Student: The target is immunity protein Imm1 from Ruminococcus: MYFDEICKCLIKVNTMLISYDKGDITITDTDEIITLILDLAEKGMNEIWISEDNTSYPALAVLVNGRYACLNYFGNDNGDMYMSRGKENVEVSFNPGGTEWVAPADAVLPINTAIDCIRQFCKNYKLPDCIEWQNGV

The starting binder is this nanobody, numbered sequentially along its chain: EVQLVESGGGLVQAGGSLRLSCAASGFGFVTLQSGWYRQAPGKQRVVVASISSKGIEHYANSVKGRFTISRDNAKNTVYLQMNSLKPEDTAVYYCARAYLDKGGSRFSWGQGTQVTVSS

Predicted starting complex, target first:
């Protein structure tokens, strides 16, 4: 009885590591991450990295520019990587590592589609199934 | 296509140090993440350390506090400083890089450099 009630009071908090141009922060509320990403996208080209705190993999690299995004998923230490496959068929520039890069037209997502994938990733830290993906290797 | 060349491996006594280097060559690419991996005889290749384009470092628990990953973007080179080496650190060390080019995302490995730690 007492152990069961004490165990119910211990709620596991999902702590996410977010890395972007102002540094590293930890966030427990996925809506705060989404708000940050949308604000950065409105300002132009930005790169945001998301992972579970205290882990190396999996990680999601989020490239944004206005209403567009490109996602890169890194699943493990053995080249398990994927790039988003979208249907926008537009050329969009991003700034990964501070260098302008024009994403393949078939890798570009609407920002709201990318947000759906980000929410899934933050929930279970697996390759999101809301879009199709291209093998990175 | 990006090519990676490791250097700095060798034989060292336990407690010693080595500095590995990984130089990248090629044109028209943007690095997203770099890493050091190792493969001991009969074992799978596993991550040792990684560093993202934003400078986020991750380490395997077995090397935390002893190994430091770093990079020099001007030389397109990534380093692994290995201190307090132990016999169980004996392995072939590979660098790897996840990068973007005009054709999409790519992942490249170096050829490997042997690190042997004797008691």
């Amino acid at each position: 009885m007492y152990f069961d009630e004490i165990c119910k009071c211990l709620i596991k908090v999902n702590t996410m590591l977010i890395s972007y141009d102002k540094g590293d922060i930890t966030i427990t509320d996925t809506d705060e991450i989404i708000t940050l990403i949308l604000d950065l996208a409105e300002k132009g080209m930005n790169e945001i990295w998301i992972s579970e705190d205290n882990t190396s993999y999996p990680a999601l690299a989020v490239l944004v520019n206005g209403r567009y995004a490109c996602l890169n998923y890194f699943g493990n230490d053995n080249g398990d990587m994927y790039m988003s496959r979208g249907k926008e068929n537009v050329e969009v520039s991003f700034n990964p590592g501070g260098t302008e890069w024009v994403a393949p037209a078939d890798a570009v997502l609407p920002i709201n589609t990318a947000i759906d994938c980000i929410r899934q990733f933050c929930k279970n830290y697996k390759l999101p199934d809301c879009i199709e993906w291209q093998n990175g290797v | 296509e990006v090519q990676l060349v490791e250097s700095g491996g060798g034989l060292v006594q336990a407690g010693g140090s080595l500095r590995l280097s990984c130089a990248a060559s090629g044109f028209g690419f943007v690095t997203l993440q770099s890493g050091w991996y190792r493969q001991a005889p009969g074992k799978q290749r596993v991550v040792v350390a990684s560093i993202s384009s934003k400078g986020i470092e991750h380490y395997a628990n077995s090397v935390k506090g002893r190994f430091t990953i770093s990079r020099d973007n001007a030389k397109n080179t990534v380093y692994l400083q290995m201190n307090s080496l132990k016999p169980e650190d004996t392995a072939v060390y590979y660098c790897a890089r996840a990068y973007l080019d005009k054709g999409g995302s790519r992942f490249s490995w170096g050829q490997g450099t042997q690190v042997t730690v004797s008691s």

Tutor: The structures and effects we discuss are a model's predictions, unverified by experiment.

Student: True or false: swapping the binder's S to N at position 50 and G to Y at position 104 strengthens binding.

Tutor: False; predicted binding gets weaker. In the parent, meaning the best design so far, S50 in CDR2 only grazes target Y57, and G104 in CDR3 brushes target M83 and P104. The variant has no reliable pose, so crowding by the larger side chains is only a guess.

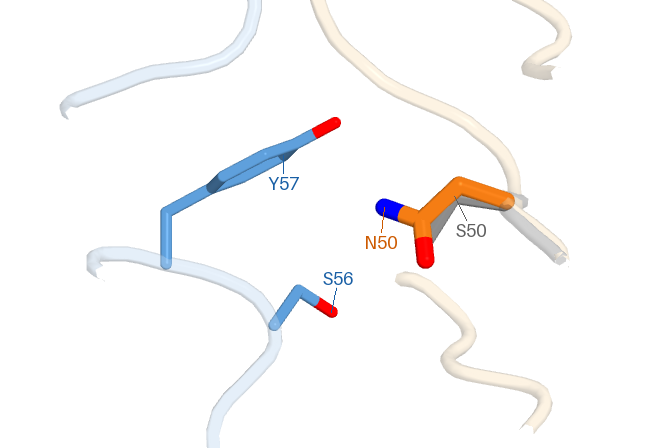
S to N at position 50, overlaid on the parent's pose, with the old side chain gray, the new one orange, and target S56 and Y57 blue. Throughout, dashed lines are the polar contacts of just the one model drawn; some don't hold up in repeat predictions, and the text doesn't count them.

Student: Up, down, or flat: how do V to I at position 30 and R to L at position 106 affect binding?

Tutor: Down, by prediction. The binder's V30, in CDR1, rests against target P96 and T99, while its R106 skims target M81, G136 and V137. One swap adds bulk and the other removes a charge, but the new contacts are too uncertain to say which matters.

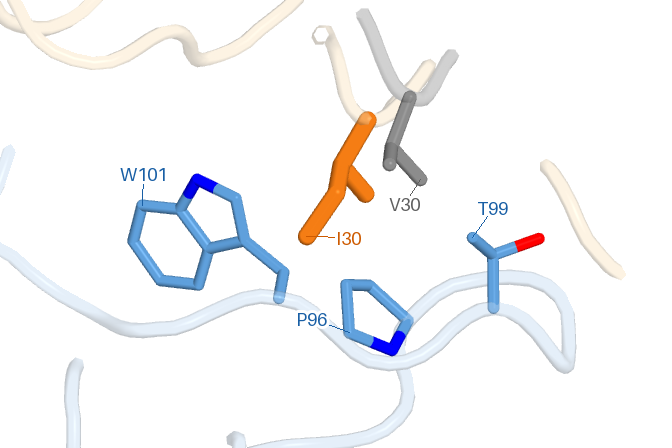
V to I at position 30, overlaid on the parent's pose near target P96, T99 and W101.

Student: I'm worried that H to Q at position 58, D to N at position 101 and S to I at position 105 might wreck binding. Should I be?

Tutor: Yes, binding is predicted to worsen. The parent's H58 lies against target T55 and S56, its D101 backbone hydrogen-bonds to target W101, and its S105 touches target M81 and M83. Three contact points change together, and the model cannot place the result with confidence.

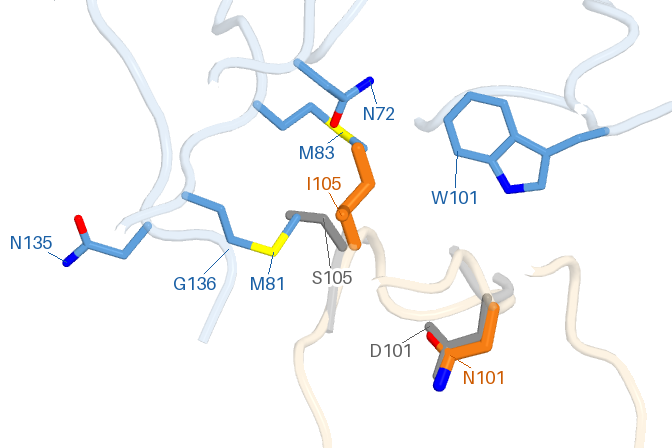
S to I at position 105 and D to N at position 101, overlaid on the parent's pose near target M81, M83 and W101.

Student: Does H to Q at position 58 alone strengthen binding?

Tutor: No, modelled binding gets weaker, and no dependable pose emerges. Glutamine can still form hydrogen bonds, so histidine's particular shape may be what suits target T55 and S56. This swap could also account for the previous result.

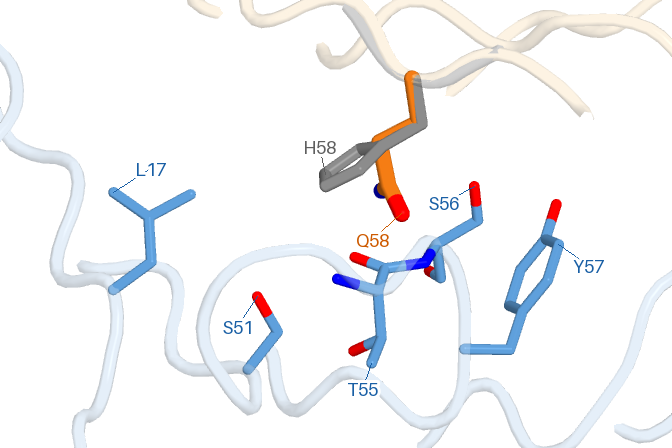
H to Q at position 58, overlaid on the parent's pose near target T55, S56 and Y57.

Student: How would S to K at position 53, I to N at position 56 and G to V at position 104 change the interaction?

Tutor: They would be expected to weaken it. The parent's S53 hydrogen-bonds to target E47, and its I56 leans on target S19. Lysine might seem a match for glutamate, yet it may be too long for serine's place. With three swaps and no settled pose, that remains conjecture.

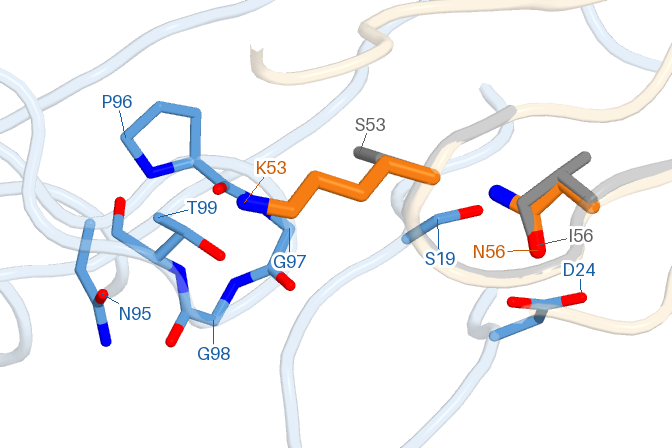
S to K at position 53 and I to N at position 56, overlaid on the parent's pose near target S19, D24 and P96.

Student: Will S to Y at position 52, G to F at position 104 and S to T at position 105 let the binder engage more strongly?

Tutor: No, less strongly, the model predicts. The binder's small S52 sits against target W49, and its G104 hardly reaches the target. Two added rings may be hard to accommodate, though their placement is uncertain. The starting design is still the parent.

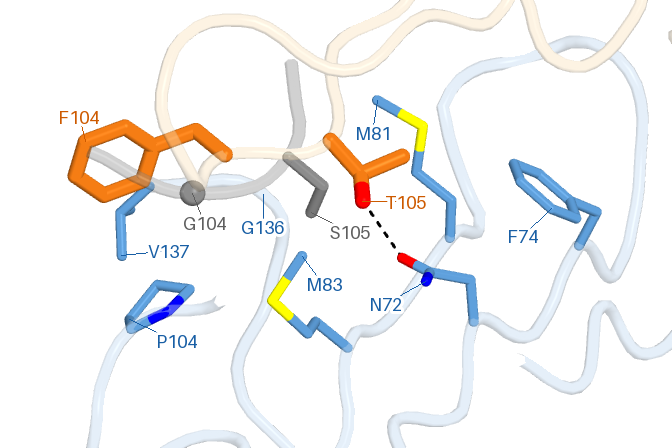
S to T at position 105 and G to F at position 104, with target M81, M83 and P104.

Student: True or false: S to L at position 105 strengthens binding.

Tutor: True, predicted binding improves greatly, and this becomes the parent. Serine touches target M81 and M83. Leucine keeps both, adds target N72, F74, Y82 and G136, and forms a backbone-to-backbone hydrogen bond with target V137. Elsewhere, binder K54 gains contact with target S19.

Leucine probably fills a largely hydrophobic patch that serine leaves open. The earlier isoleucine and threonine branch closer to the backbone and may fit differently, though their companion swaps cloud the comparison.

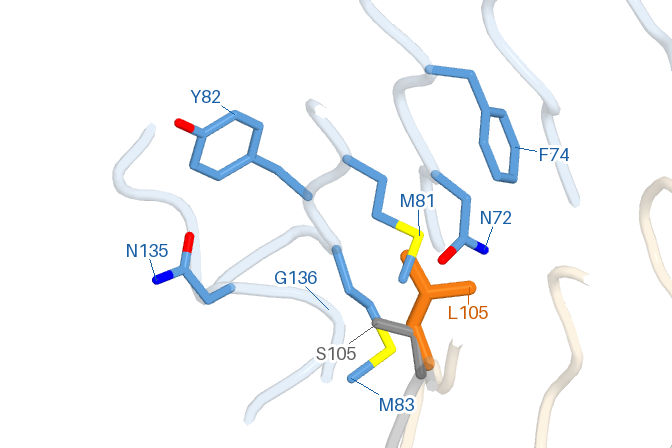
S to L at position 105, with target N72, F74, M81, Y82 and M83.

Student: Up, down, or flat: S to W at position 52, H to N at position 58 and G to Y at position 104?

Tutor: Far down, in the prediction, with no trustworthy pose. The parent's H58 touches target T55 and hydrogen-bonds to target S56, which the shorter asparagine may fail to do. The two bulky aromatics could also be responsible.

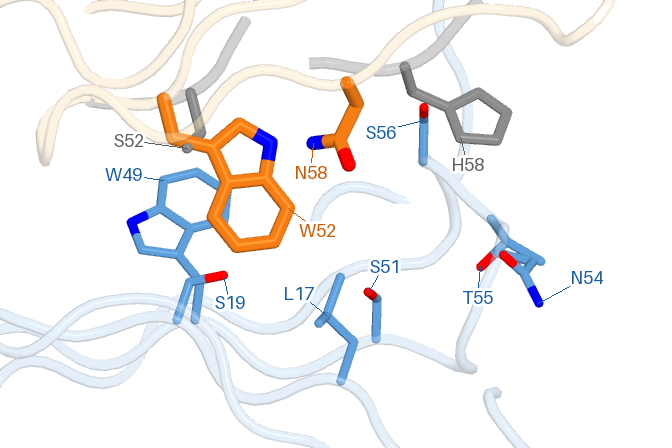
H to N at position 58 and S to W at position 52, with target W49, T55 and S56.

Student: Should I worry about S to D at position 52, D to Y at position 101 and R to F at position 106?

Tutor: Yes, binding is predicted to worsen sharply. In the parent's arrangement, aspartate would put a negative charge against target W49, and tyrosine would replace the residue whose backbone bonds to target W101. Either might hurt, but the variant's own contacts are unresolved.

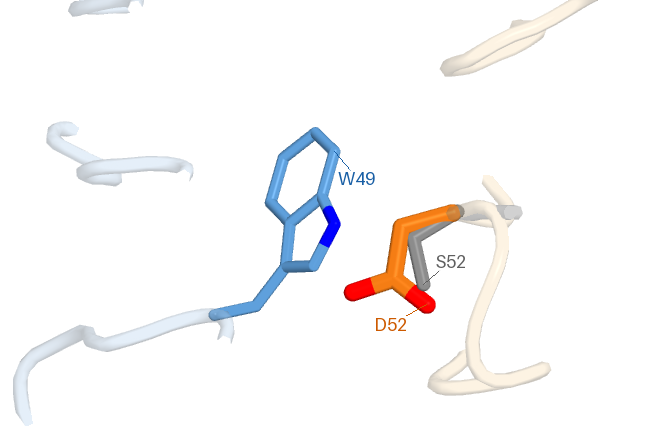
S to D at position 52, overlaid on the parent's pose beside target W49.

Student: Do S to R at position 52 and K to L at position 54 strengthen binding?

Tutor: Yes, by a large predicted margin, and both carry forward. Binder R52 stays against target W49 and adds a hydrogen bond to the backbone of target S56. Binder L54 gives up lysine's salt bridges to target D21 and E47, but still touches target S19, Y20 and E47 and now reaches W49. Better covering of that tryptophan may outweigh the lost charge pairs, although neither swap can be credited alone.

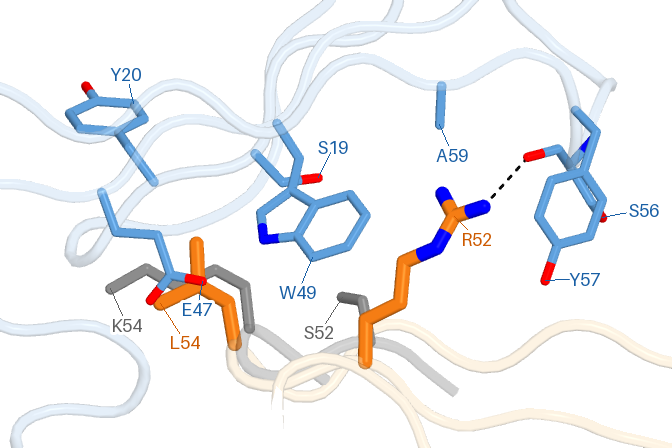
K to L at position 54 and S to R at position 52, with target Y20, E47, W49 and S56.

Student: How would I to T at position 56 change the interaction?

Tutor: It likely wouldn't change the predicted strength, so the parent stays. Isoleucine simply touches target D24, whereas threonine also hydrogen-bonds to target S19 and D24. Other bonds appear, including binder R52 to target S51, while contacts with target D77 and G79 disappear. These changes may cancel, and a hydroxyl must also give up water to make its new bonds.

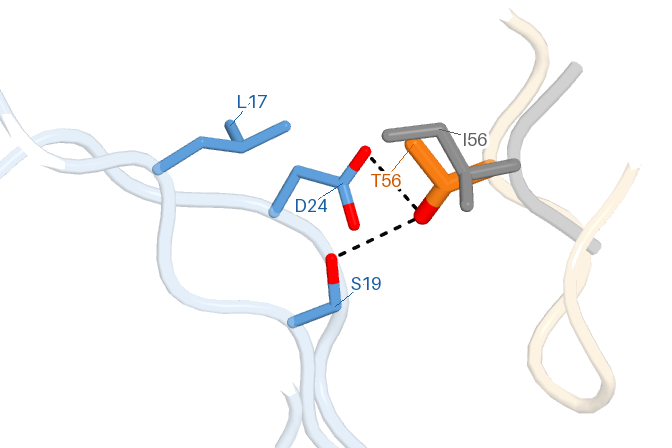
I to T at position 56, with target L17, S19 and D24.

Student: Will L to K at position 54, H to Y at position 58 and G to V at position 104 let the binder engage more strongly?

Tutor: No, far less strongly, as modelled. Binder K54 keeps target E47 and W49 but loses S19 and Y20, and lysine's earlier salt bridges don't return. Binder Y58 still meets target S56, and V104 only brushes target V137. Next door, binder L105 loses target M83, so a disturbed CDR3 may contribute.

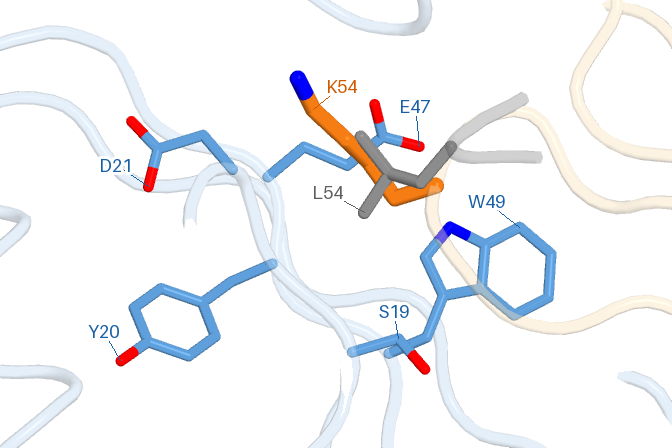
L to K at position 54, with target S19, Y20, D21, E47 and W49.

Student: True or false: L to Y at position 54 with L to H at position 105 strengthens binding.

Tutor: False; computed binding gets much weaker. Binder Y54 keeps leucine's partners and adds target D21. Binder H105 hydrogen-bonds to target N72 and retains both methionines, but loses target Y82, G136 and the backbone bond to V137. A polar ring plausibly suits this patch less than leucine, though the tyrosine may share the blame.

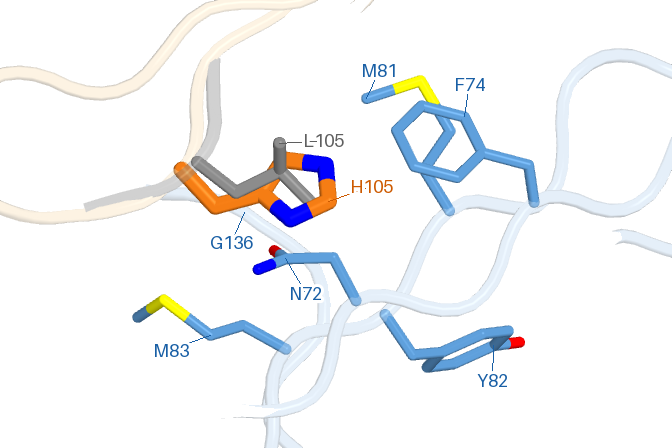
L to H at position 105, with target N72, M81, Y82 and M83.

Student: Up, down, or flat: R to Y at position 52 and L to V at position 105?

Tutor: Steeply down, the model says. Binder Y52 preserves arginine's contacts with target W49 and the S56 backbone. Binder V105 keeps target M81, M83 and the V137 bond but no longer reaches Y82 or G136. That suggests valine is too short, without clearing the other swap.

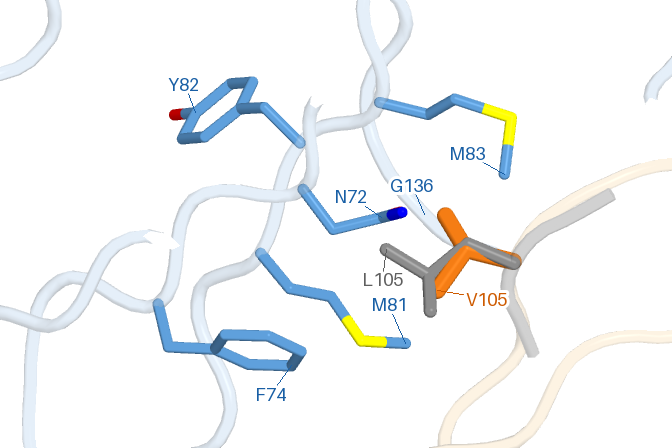
L to V at position 105, with target M81, Y82, M83 and G136.

Student: I'm worried about L to V at position 32 and S to R at position 53. Should I be?

Tutor: Yes, binding is predicted to be far worse. The parent's L32 nestles against target W49, N72 and F74, and its S53 hydrogen-bonds to target E47 and W49. Valine could leave a gap and arginine could overfill serine's space, but there is no reliable pose to confirm either.

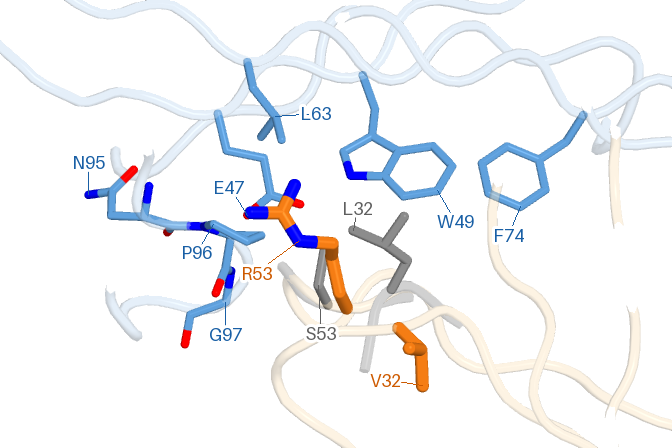
S to R at position 53 and L to V at position 32, overlaid on the parent's pose near target E47, W49 and F74.

Student: Do V to L at position 30 and L to Q at position 32 strengthen binding?

Tutor: No, expected binding gets weaker. Binder L30 keeps target T99 and trades P96 for W101. Binder Q32 stays on target W49 and hydrogen-bonds to E47 and N72, but loses F74. The new polar bonds apparently don't repay the lost hydrophobic contacts.

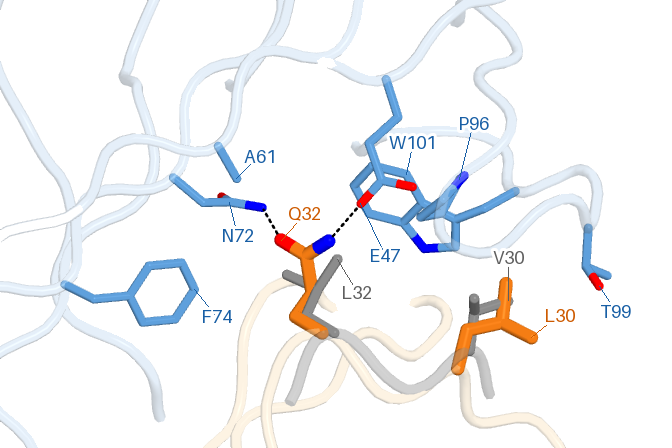
L to Q at position 32 and V to L at position 30, with target E47, N72, F74, P96 and W101.

Student: How would I to T at position 56, E to T at position 57 and F to Q at position 107 change the interaction?

Tutor: They would strengthen it, by prediction, making this the parent. Binder T56 again bonds to target S19 and D24. Binder position 57 makes no lasting contact before or after, and Q107 keeps phenylalanine's contact with target M81 while losing G79.

Since the swap at 56 is neutral alone, the gain probably needs at least one of the others. The contacts don't explain it, though removing a negative charge might help against this acidic target.

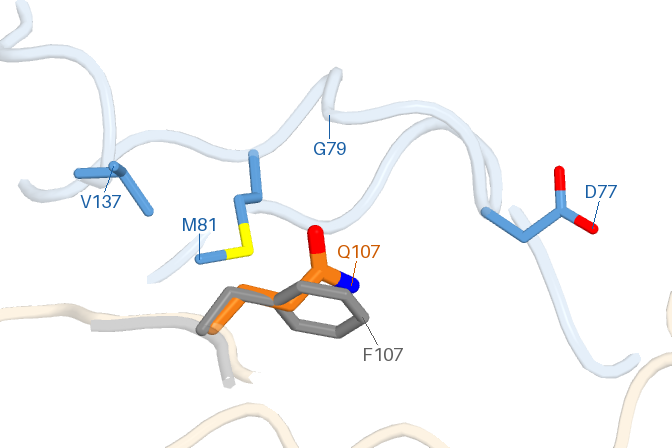
F to Q at position 107, with target D77, G79, M81 and V137.

Student: Will T to P at position 56, L to F at position 100 and G to A at position 104 let the binder engage more strongly?

Tutor: No, much less strongly, according to the model. Proline has no hydroxyl and loses the bonds to target S19 and D24. Binder F100 keeps target P96 and W101 and adds L63 and N72, but binder L32 loses its own contact with N72. Binder A104 makes no stable contact. Binder S50 and R52 also lose bonds, to target S56 and S51, hinting that proline distorts CDR2.

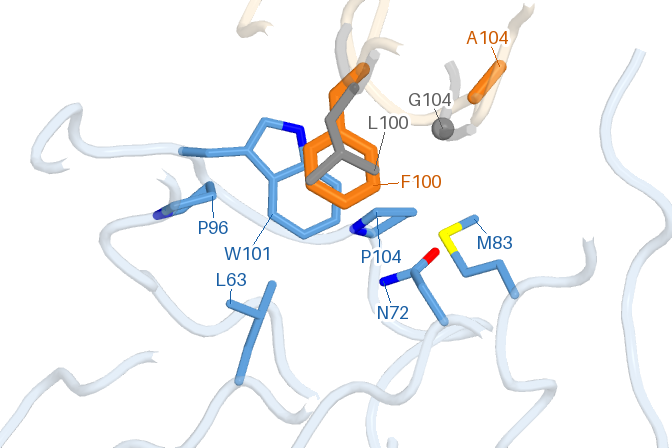
L to F at position 100 and G to A at position 104, with target L63, N72, P96 and W101.

Student: Which design comes out best overall?

Tutor: The current parent, predicted to bind far better than the start, with a confidently modelled interface. It carries S to R at position 52, K to L at position 54, I to T at position 56, E to T at position 57, S to L at position 105 and F to Q at position 107.

Its sequence is: EVQLVESGGGLVQAGGSLRLSCAASGFGFVTLQSGWYRQAPGKQRVVVASIRSLGTTHYANSVKGRFTISRDNAKNTVYLQMNSLKPEDTAVYYCARAYLDKGGLRQSWGQGTQVTVSS

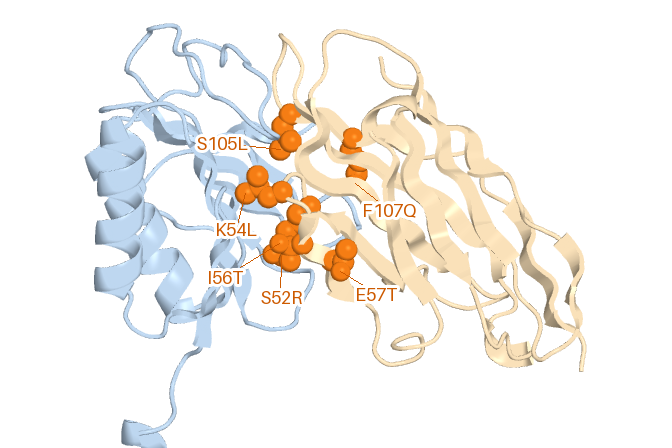
The whole final complex, with the target pale blue, the binder pale orange and the side chains that differ from the start as orange spheres.

Student: So what does this target want from a binder?

Tutor: The predictions favor medium-sized hydrophobic side chains on its exposed aromatics and methionines. The clearest case is binder L105, against target F74, M81, Y82 and M83. With less direct evidence, they favor binder L32 and L54 around target W49, and binder V30 and L100 along target P96, T99 and W101.

In CDR2, they also favor well-placed polar groups: a small S53 for target E47, a long R52 reaching the target's S56 backbone, and H58 against target T55 and S56. Binder position 56 accepts isoleucine or threonine.

They disfavor replacing binder H58 or L105. Designs with aromatics or aspartate at 52, long basic residues at 53, proline at 56 or any tested replacement for G104 also fare worse, though always alongside other swaps. Extra hydrogen bonds alone don't ensure stronger predicted binding, especially when they cost hydrophobic contact.